Tuning a nanobody against a RelE/StbE family toxin

The target is an addiction module toxin of the RelE/StbE family from Cruoricaptor ignavus.

Target sequence: MAEIEIFWSEIAINQRKDIVKYWNKRNGNSNYSNRLNRLINKKLNTVKLHPKIGTLIENFDARMLHIENFGLVYQLKTNQVRILAFWDQRQDPEKLLEC

Starting nanobody, numbered sequentially along its chain: QVQLVETGGGLVQPGGSLKLSCAASGSTSGIFVYGWYRQAPGKQRELVATMLLNYITTSEDSVKGRFTISRDNAKNTVYLQMNSLKPEDTAVYYCNAYTSNRGIKNYWGQGTQVTVSS

This is the structural model for those sequences.
Amino acid sequence: MAEIEIFWSEIAINQRKDIVKYWNKRNGNSNYSNRLNRLINKKLNTVKLHPKIGTLIENFDARMLHIENFGLVYQLKTNQVRILAFWDQRQDPEKLLEC
Amino acid sequence: QVQLVETGGGLVQPGGSLKLSCAASGSTSGIFVYGWYRQAPGKQRELVATMLLNYITTSEDSVKGRFTISRDNAKNTVYLQMNSLKPEDTAVYYCNAYTSNRGIKNYWGQGTQVTVSS
């Protein structure tokens, strides 16, 4: 079995959940967050096939790619892709919501 | 773009401490990685410590337990606390930042000299 496994760090899981919660509350429905989850899954399937597709962050031992306006940082380990962070790149840190 | 300015270097005795500061200005909202590097005379620049999005930090084995990277979000300032300094820590220390706006691009400060000597 030569397939690559996806691991989400606890931090990245919480970031993804907070983003889903924010958009569901803002929109009053889950239409966007469901679409976003589908885009995430599609991109991660691409990463499983092409693990080095993300842009190398030199000297950090990680790669970055975009899913719409969101950044995703991941590391390559033996047969694993470990998701370290997932965040809205357009969001001003001072404008972070407490959703 | 982004400008990085390091301060806090100087002469210190072995076993002493220094706290370096890196002030970021310009289009700083896109910064997602900060790093501290150092370069001793005649040597290659080497990574010292990194910080991803305020949450994930790493440090090189040679400084682990002695150097700590931290950040003050209100001041757009990243710090390197250096404890138990040794002569081999003598170097120019550089701040580095990665932005993700319109591709991934990095920026360097001009450096601050740290000299550890009796």
């Amino acid at each position: 079995m030569a397939e690559i496994e996806i691991f989400w760090s606890e931090i990245a899981i919480n970031q993804r959940k907070d983003i889903v919660k924010y958009w569901n509350k803002r929109n009053g429905n889950s239409n966007y967050s469901n679409r976003l989850n589908r885009l995430i899954n599609k991109k991660l399937n691409t990463v499983k096939l092409h693990p080095k597709i993300g842009t190398l962050i030199e000297n950090f031992d990680a790669r970055m790619l975009h899913i719409e306006n969101f950044g995703l940082v991941y590391q390559l380990k033996t047969n694993q892709v470990r998701i370290l962070a997932f965040w809205d790149q357009r969001q001003d840190p001072e404008k972070l919501l407490e959703c | 773009q982004v400008q990085l300015v390091e301060t806090g270097g100087g002469l210190v005795q072995p076993g002493g401490s220094l706290k370096l500061s890196c002030a970021a200005s310009g289009s700083t909202s896109g910064i997602f990685v900060y790093g501290w590097y150092r370069q001793a005379p005649g040597k290659q620049r080497e990574l010292v410590a990194t910080m991803l999005l305020n949450y994930i930090t790493t440090s090189e084995d040679s400084v682990k337990g002695r150097f700590t990277i931290s950040r003050d979000n209100a001041k757009n300032t990243v710090y390197l606390q250096m404890n138990s300094l040794k002569p081999e820590d003598t170097a120019v220390y550089y701040c580095n930042a990665y932005t993700s706006n319109r591709g991934i691009k990095n920026y360097w400060g001009q450096g601050t000299q740290v000299t550890v000597s009796s």

Every structure and binding effect described here is computed, not measured.

What happens when the nanobody receives F32→Y/L52→N/S100→T?

Prediction: Affinity decreases sharply. In the starting design, F32 in CDR1 rests against target I57, M64, V73 and W87, L52 in CDR2 against target F60, V73 and L84, and S100 in CDR3 hydrogen-bonds to target Q89. The variant has no reliable pose. Bringing polar groups to greasy surfaces may be costly, though no swap can be singled out.

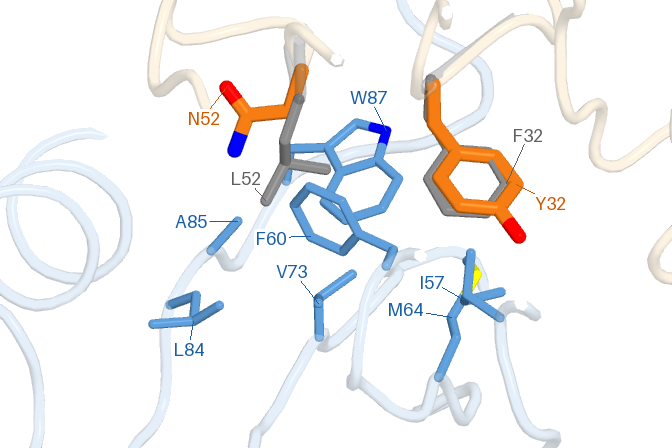
F32→Y and L52→N overlaid on the earlier pose near target F60, V73 and W87, with old side chains gray, new ones orange and target residues blue. These views use one predicted model apiece and draw its polar contacts as dashes; only those that persist from model to model count as bonds in the text.

How does the starting design respond to I104→V in CDR3?

Prediction: Affinity increases greatly, making this the best design so far. Valine lies against target T55 and M64, just as isoleucine does, so the contacts leave the gain unexplained. Perhaps a side chain one carbon smaller settles more easily there.

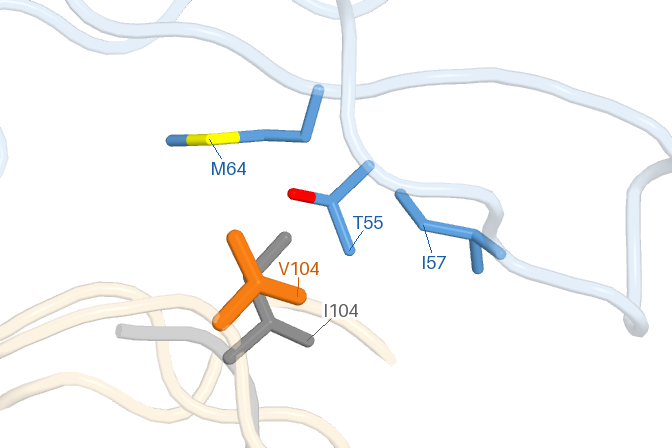
I104→V beside target T55, I57 and M64.

With V104 in place, what does Y98→W do in CDR3?

Prediction: Affinity decreases, and tyrosine stays. Both rings lean on target I57, but tryptophan trades a hydrogen bond with the backbone of target E58 for one with target N59. Elsewhere, nanobody R71 gains a salt bridge to target E94, while nanobody T50 stops packing against target N59. The new contacts apparently do not repay the losses.

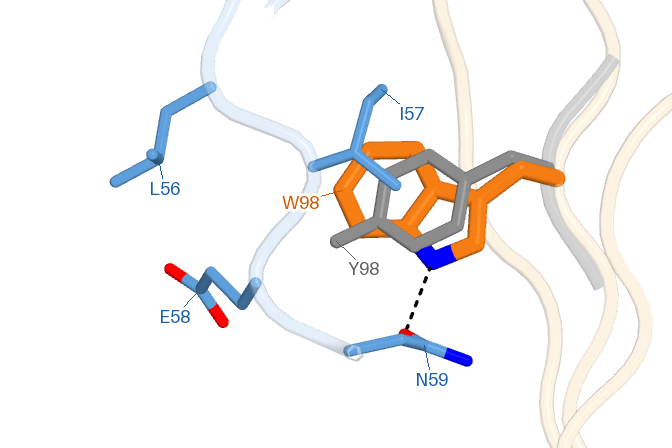
Y98→W beside target I57, E58 and N59.

What comes of F32→L/Y55→F/S100→D?

Prediction: There is a large decrease in affinity, and no dependable pose emerges. The swaps remove the ring at 32, put a charge where S100 hydrogen-bonds to target H66 and Q89, and take the hydroxyl from CDR2's Y55, which bonds to target Q15. Any of these could contribute.

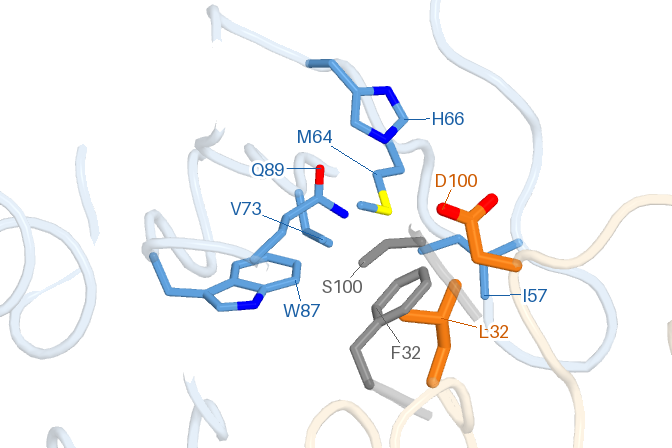
F32→L and S100→D near target M64, H66, W87 and Q89.

How does L52→N/Y98→L/V104→E fare?

Prediction: Affinity decreases steeply, with the binding position left uncertain. Nanobody L52 and V104 normally offer hydrocarbon to target F60, V73, L84 and M64, which an amide and a carboxylate probably suit poorly. Leucine at 98 also lacks a side-chain group for bonding to target E58.

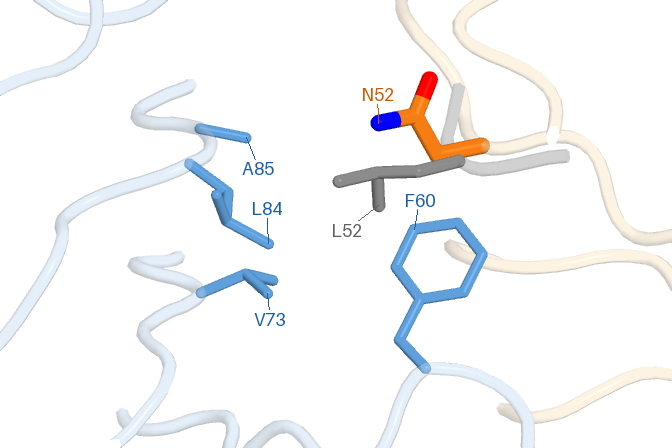
L52→N overlaid on the earlier pose near target F60, V73, L84 and A85.

What if N96→Y is made at the base of CDR3?

Prediction: The swap brings a large decrease in affinity. Nanobody N96 hydrogen-bonds to target N59, whereas the tyrosine variant cannot be placed with confidence. A bulky ring may not fit where the small amide does.

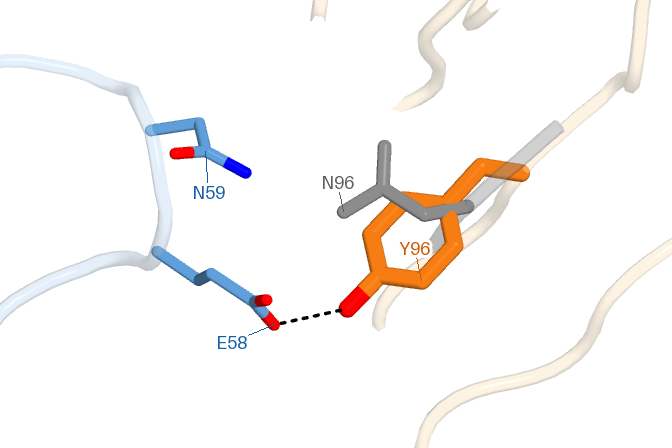
N96→Y beside target E58 and N59.

What is the effect of Y55→T/I56→L/T58→K in CDR2?

Prediction: Affinity increases, and all three swaps join V104 in the best design so far. Threonine keeps the contact with target I11 but gives up tyrosine's hydrogen bond to target Q15. Leucine meets target F60 as isoleucine does, and lysine only grazes target N59 and F60. These contacts reveal no clear source for the gain, although the bond to Q15 seems dispensable.

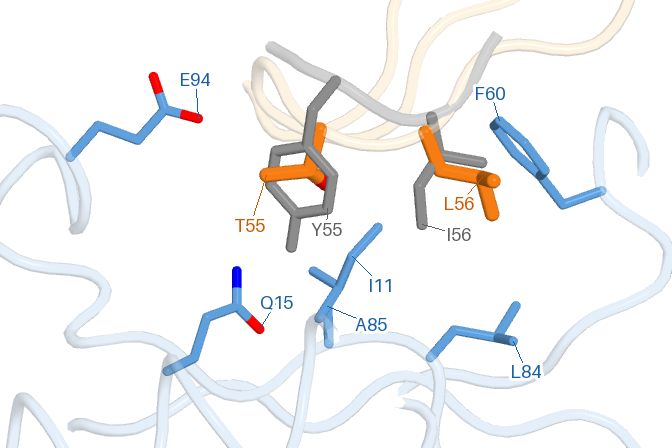
Y55→T and I56→L near target I11, Q15 and F60.

Starting from that design, what does F32→W do?

Prediction: Affinity decreases heavily. Phenylalanine nestles among target I57, M64, V73 and W87, while tryptophan yields no trustworthy pose. Both are aromatic, so the site may be selective about size and shape.

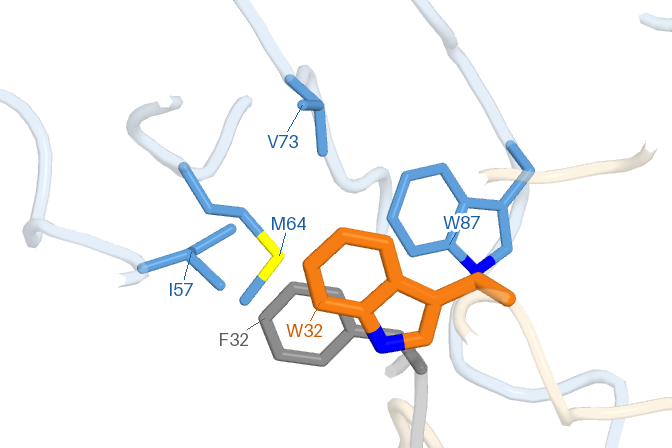
F32→W among target I57, M64, V73 and W87.

How about Y98→F?

Prediction: A large decrease in affinity follows. Phenylalanine still lies against target I57 and also meets target N59, but the hydrogen bond to the backbone of target E58 disappears. Since only a hydroxyl is removed, that bond probably matters. Tryptophan's substitute bond may explain its milder penalty.

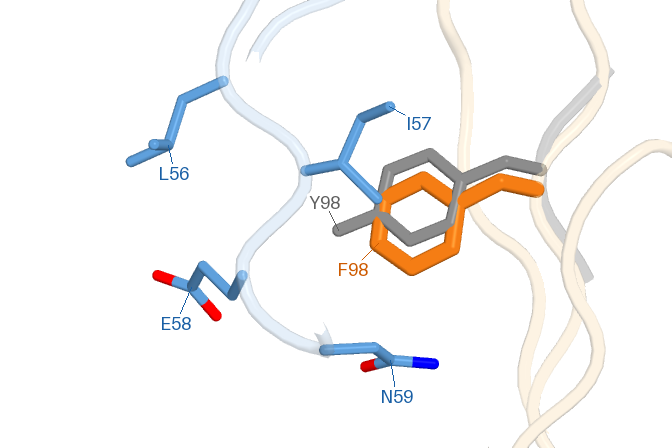
Y98→F beside target I57, E58 and N59.

What results from Y34→S in CDR1 together with Y98→L/V104→L?

Prediction: Affinity decreases markedly. Serine loses tyrosine's faint contact with target N59. Leucine at 98 merely brushes target I57 and loses the bond to target E58, while leucine at 104 keeps target T55 but not M64. Nanobody V33, Y37 and L47 also stop packing against target N59, suggesting a general loosening.

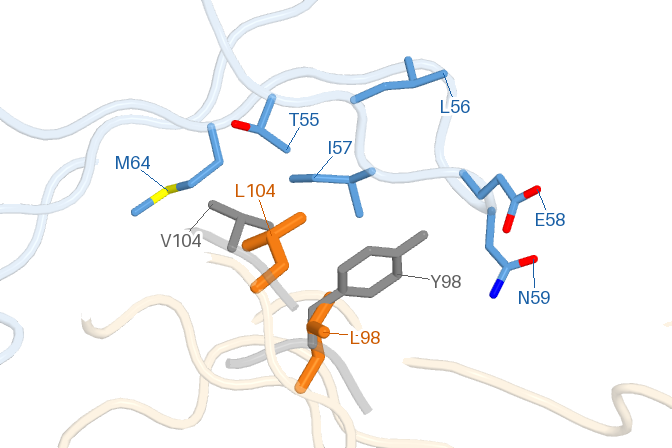
V104→L and Y98→L near target T55, I57, E58 and M64.

Where does V33→F/M51→I/L53→M, spanning CDR1 and CDR2, lead?

Prediction: It leads to a large decrease in affinity. The pose moves, and methionine at 53 reaches target A85 and P93 as well as W87. Position 51 loses a marginal touch on target F60, and phenylalanine at 33 keeps target I57 and F60 but not N59. Nanobody Y37 and T50 both lose their hydrogen bonds to target N59, which may outweigh the gains, including a new bond from Y37 to the backbone of target E58.

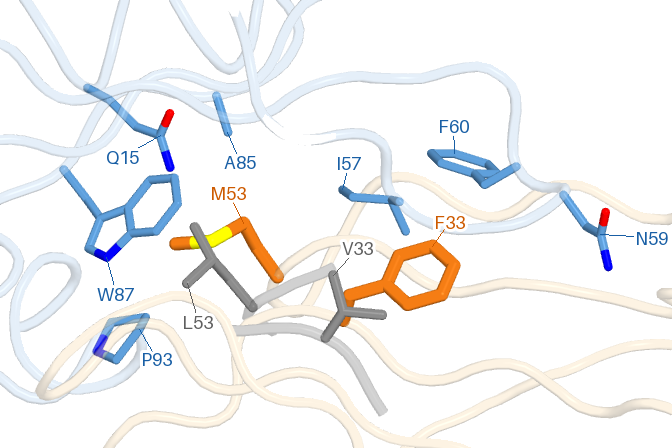
L53→M and V33→F near target I57, N59, F60 and W87.

What does L56→M do in the nanobody's CDR2?

Prediction: Affinity is essentially unchanged, and leucine is retained. Methionine keeps the contact with target F60 and extends to target L84. This spot appears to accept several hydrophobic shapes without rewarding the extra reach.

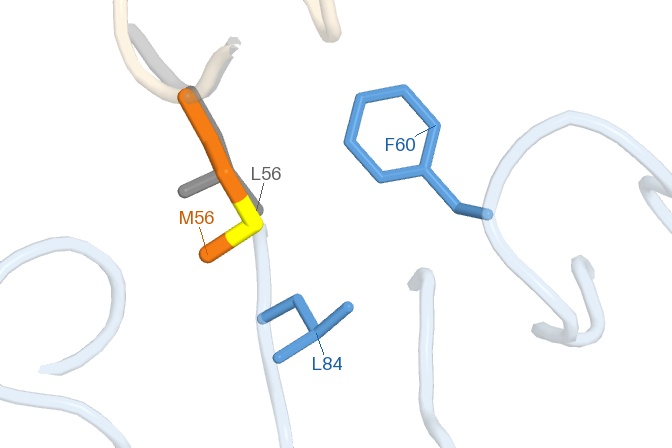
L56→M beside target F60 and L84.

How does the nanobody take T55→L in CDR2 with N101→D/R102→G in CDR3?

Prediction: Affinity decreases greatly. In an altered pose, position 55 moves from target I11 to L84, position 101 loses its slight contact with target Q89, and position 102 still has no lasting partner. Nanobody F32 leaves target V73, and nanobody V33 and Y37 stop packing against target N59. Changes at the rim can apparently disturb the center, though the responsible swap is unknown.

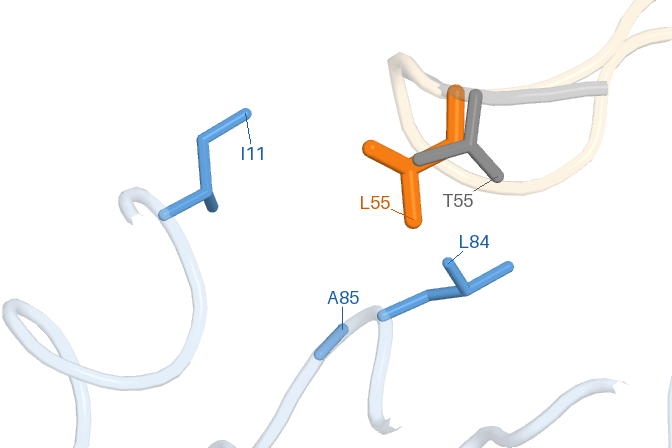
T55→L near target I11, L84 and A85, with the earlier nanobody overlaid on the new pose.

What happens with G35→S/Y98→F/S100→A?

Prediction: Affinity decreases sharply, and the pose is unresolved. The variant adds a side chain in CDR1 close to target N59 and removes the hydroxyls at 98 and 100, the residues that bond to target E58 and Q89. Y98→F alone already carries a large predicted cost, so little can be learned about the other two.

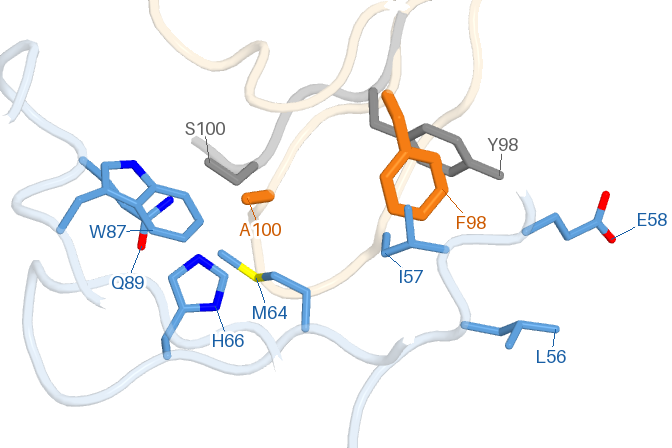
S100→A and Y98→F overlaid on the earlier pose near target I57, E58, H66 and Q89.

What does Y98→S do?

Prediction: The decrease in affinity is large. Serine only skims target N59, losing both the packing on target I57 and the bond to target E58. Nanobody T50 also loses its bond to target N59, and nanobody L56 switches from target F60 to I11. A hydroxyl seems insufficient without a ring to position it and supply packing.

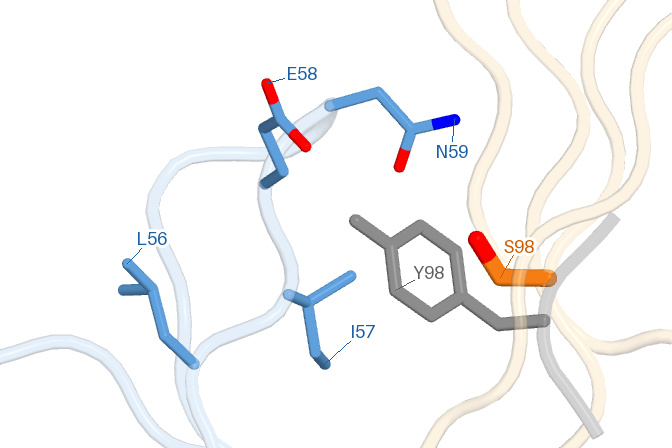
Y98→S beside target I57, E58 and N59.

And S100→N?

Prediction: Affinity decreases substantially. Serine touches target M64, hydrogen-bonds to target Q89, and bonds through a backbone contact with target H66. Asparagine rests against M64 and Q89 but makes neither bond. Although polar, it is probably too large to reproduce serine's geometry.

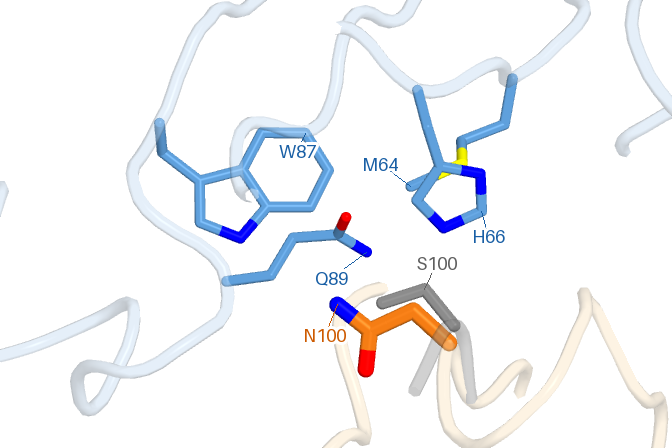
S100→N near target M64, H66 and Q89.

What follows from T57→I in the nanobody's CDR2?

Prediction: Affinity holds about level, so threonine remains. Threonine scarcely reaches target F60, and isoleucine has no persistent contact. With so little interface involved, the change in polarity presumably matters little.

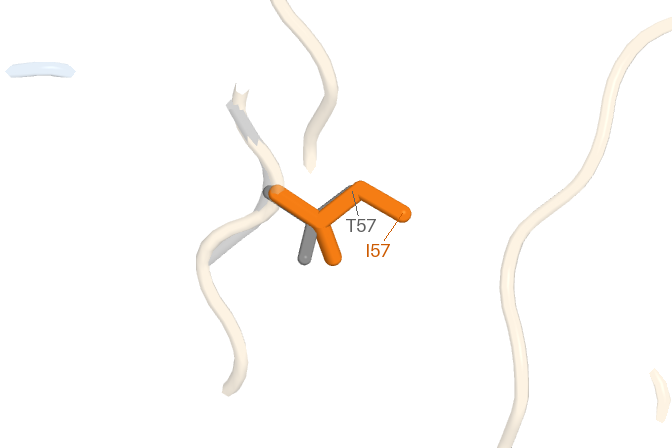
T57→I, with no target residue near enough to be drawn.

How does S29→V in CDR1 turn out?

Prediction: Affinity decreases by a wide margin. Serine lightly touches target Q89, while valine lightly touches target R90, D92 and P93, and nanobody T50 loses its hydrogen bond to target N59. Such faint local contacts hardly explain the result, though a branched side chain might alter the loop's shape.

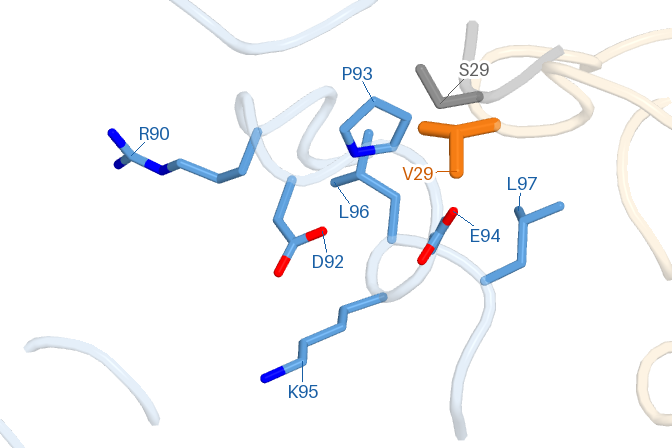
S29→V near target R90, D92 and P93.

What is the outcome of F32→I?

Prediction: Affinity decreases strongly. Isoleucine keeps target I57 and W87 but misses M64 and V73. The nanobody shifts, and its V33, Y37 and T50 lose interactions with target N59. Together with the tryptophan result, this suggests that phenylalanine's particular shape helps seat the whole interface.

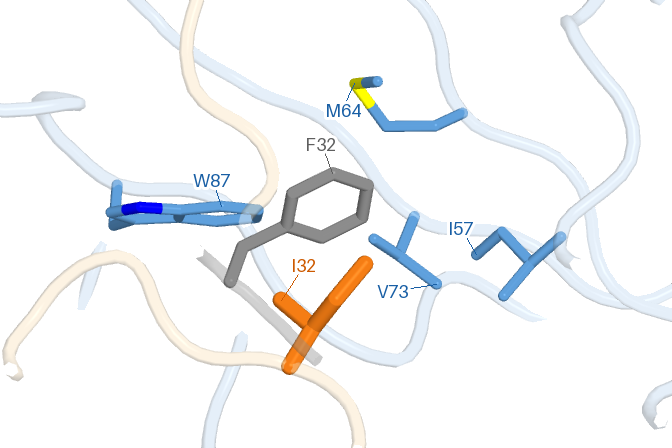
F32→I among target I57, M64, V73 and W87.

The best design overall carries Y55→T/I56→L/T58→K/I104→V. Its predicted affinity is much higher than that of the starting nanobody, and its interface is modelled with confidence.

Final sequence: QVQLVETGGGLVQPGGSLKLSCAASGSTSGIFVYGWYRQAPGKQRELVATMLLNTLTKSEDSVKGRFTISRDNAKNTVYLQMNSLKPEDTAVYYCNAYTSNRGVKNYWGQGTQVTVSS

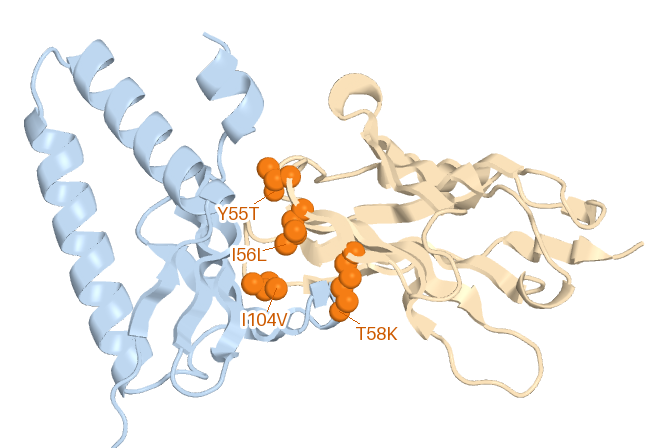
The final complex, with the target pale blue, the nanobody pale orange and side chains that differ from the start as orange spheres.

For this target, the predictions favor closely fitted hydrophobic side chains. Nanobody position 32 prefers phenylalanine to tryptophan or isoleucine against target I57, M64, V73 and W87. Position 104 prefers valine to isoleucine against target T55 and M64. Nanobody V33, L52 and L53 cover more of this surface, including target F60, although none is tested alone. Leucine and methionine serve about equally at nanobody position 56.

The predictions also favor precise hydrogen bonds. Position 98 calls for tyrosine, which packs on target I57 and bonds to the backbone of target E58. Position 100 calls for a small serine beside target H66 and Q89. Target N59 is held by bonds from nanobody Y37, T50 and N96, and contacts around it recede in many variants with lower predicted affinity.

The modelled room for change lies mostly in nanobody positions 55 to 58, where T55, L56 and K58 help as a group. The computed results argue against a ring at 96, valine at 29, and combinations that put polar or charged groups on the greasy patch. Extra contacts are not expected to pay if they displace the central packing and hydrogen bonds.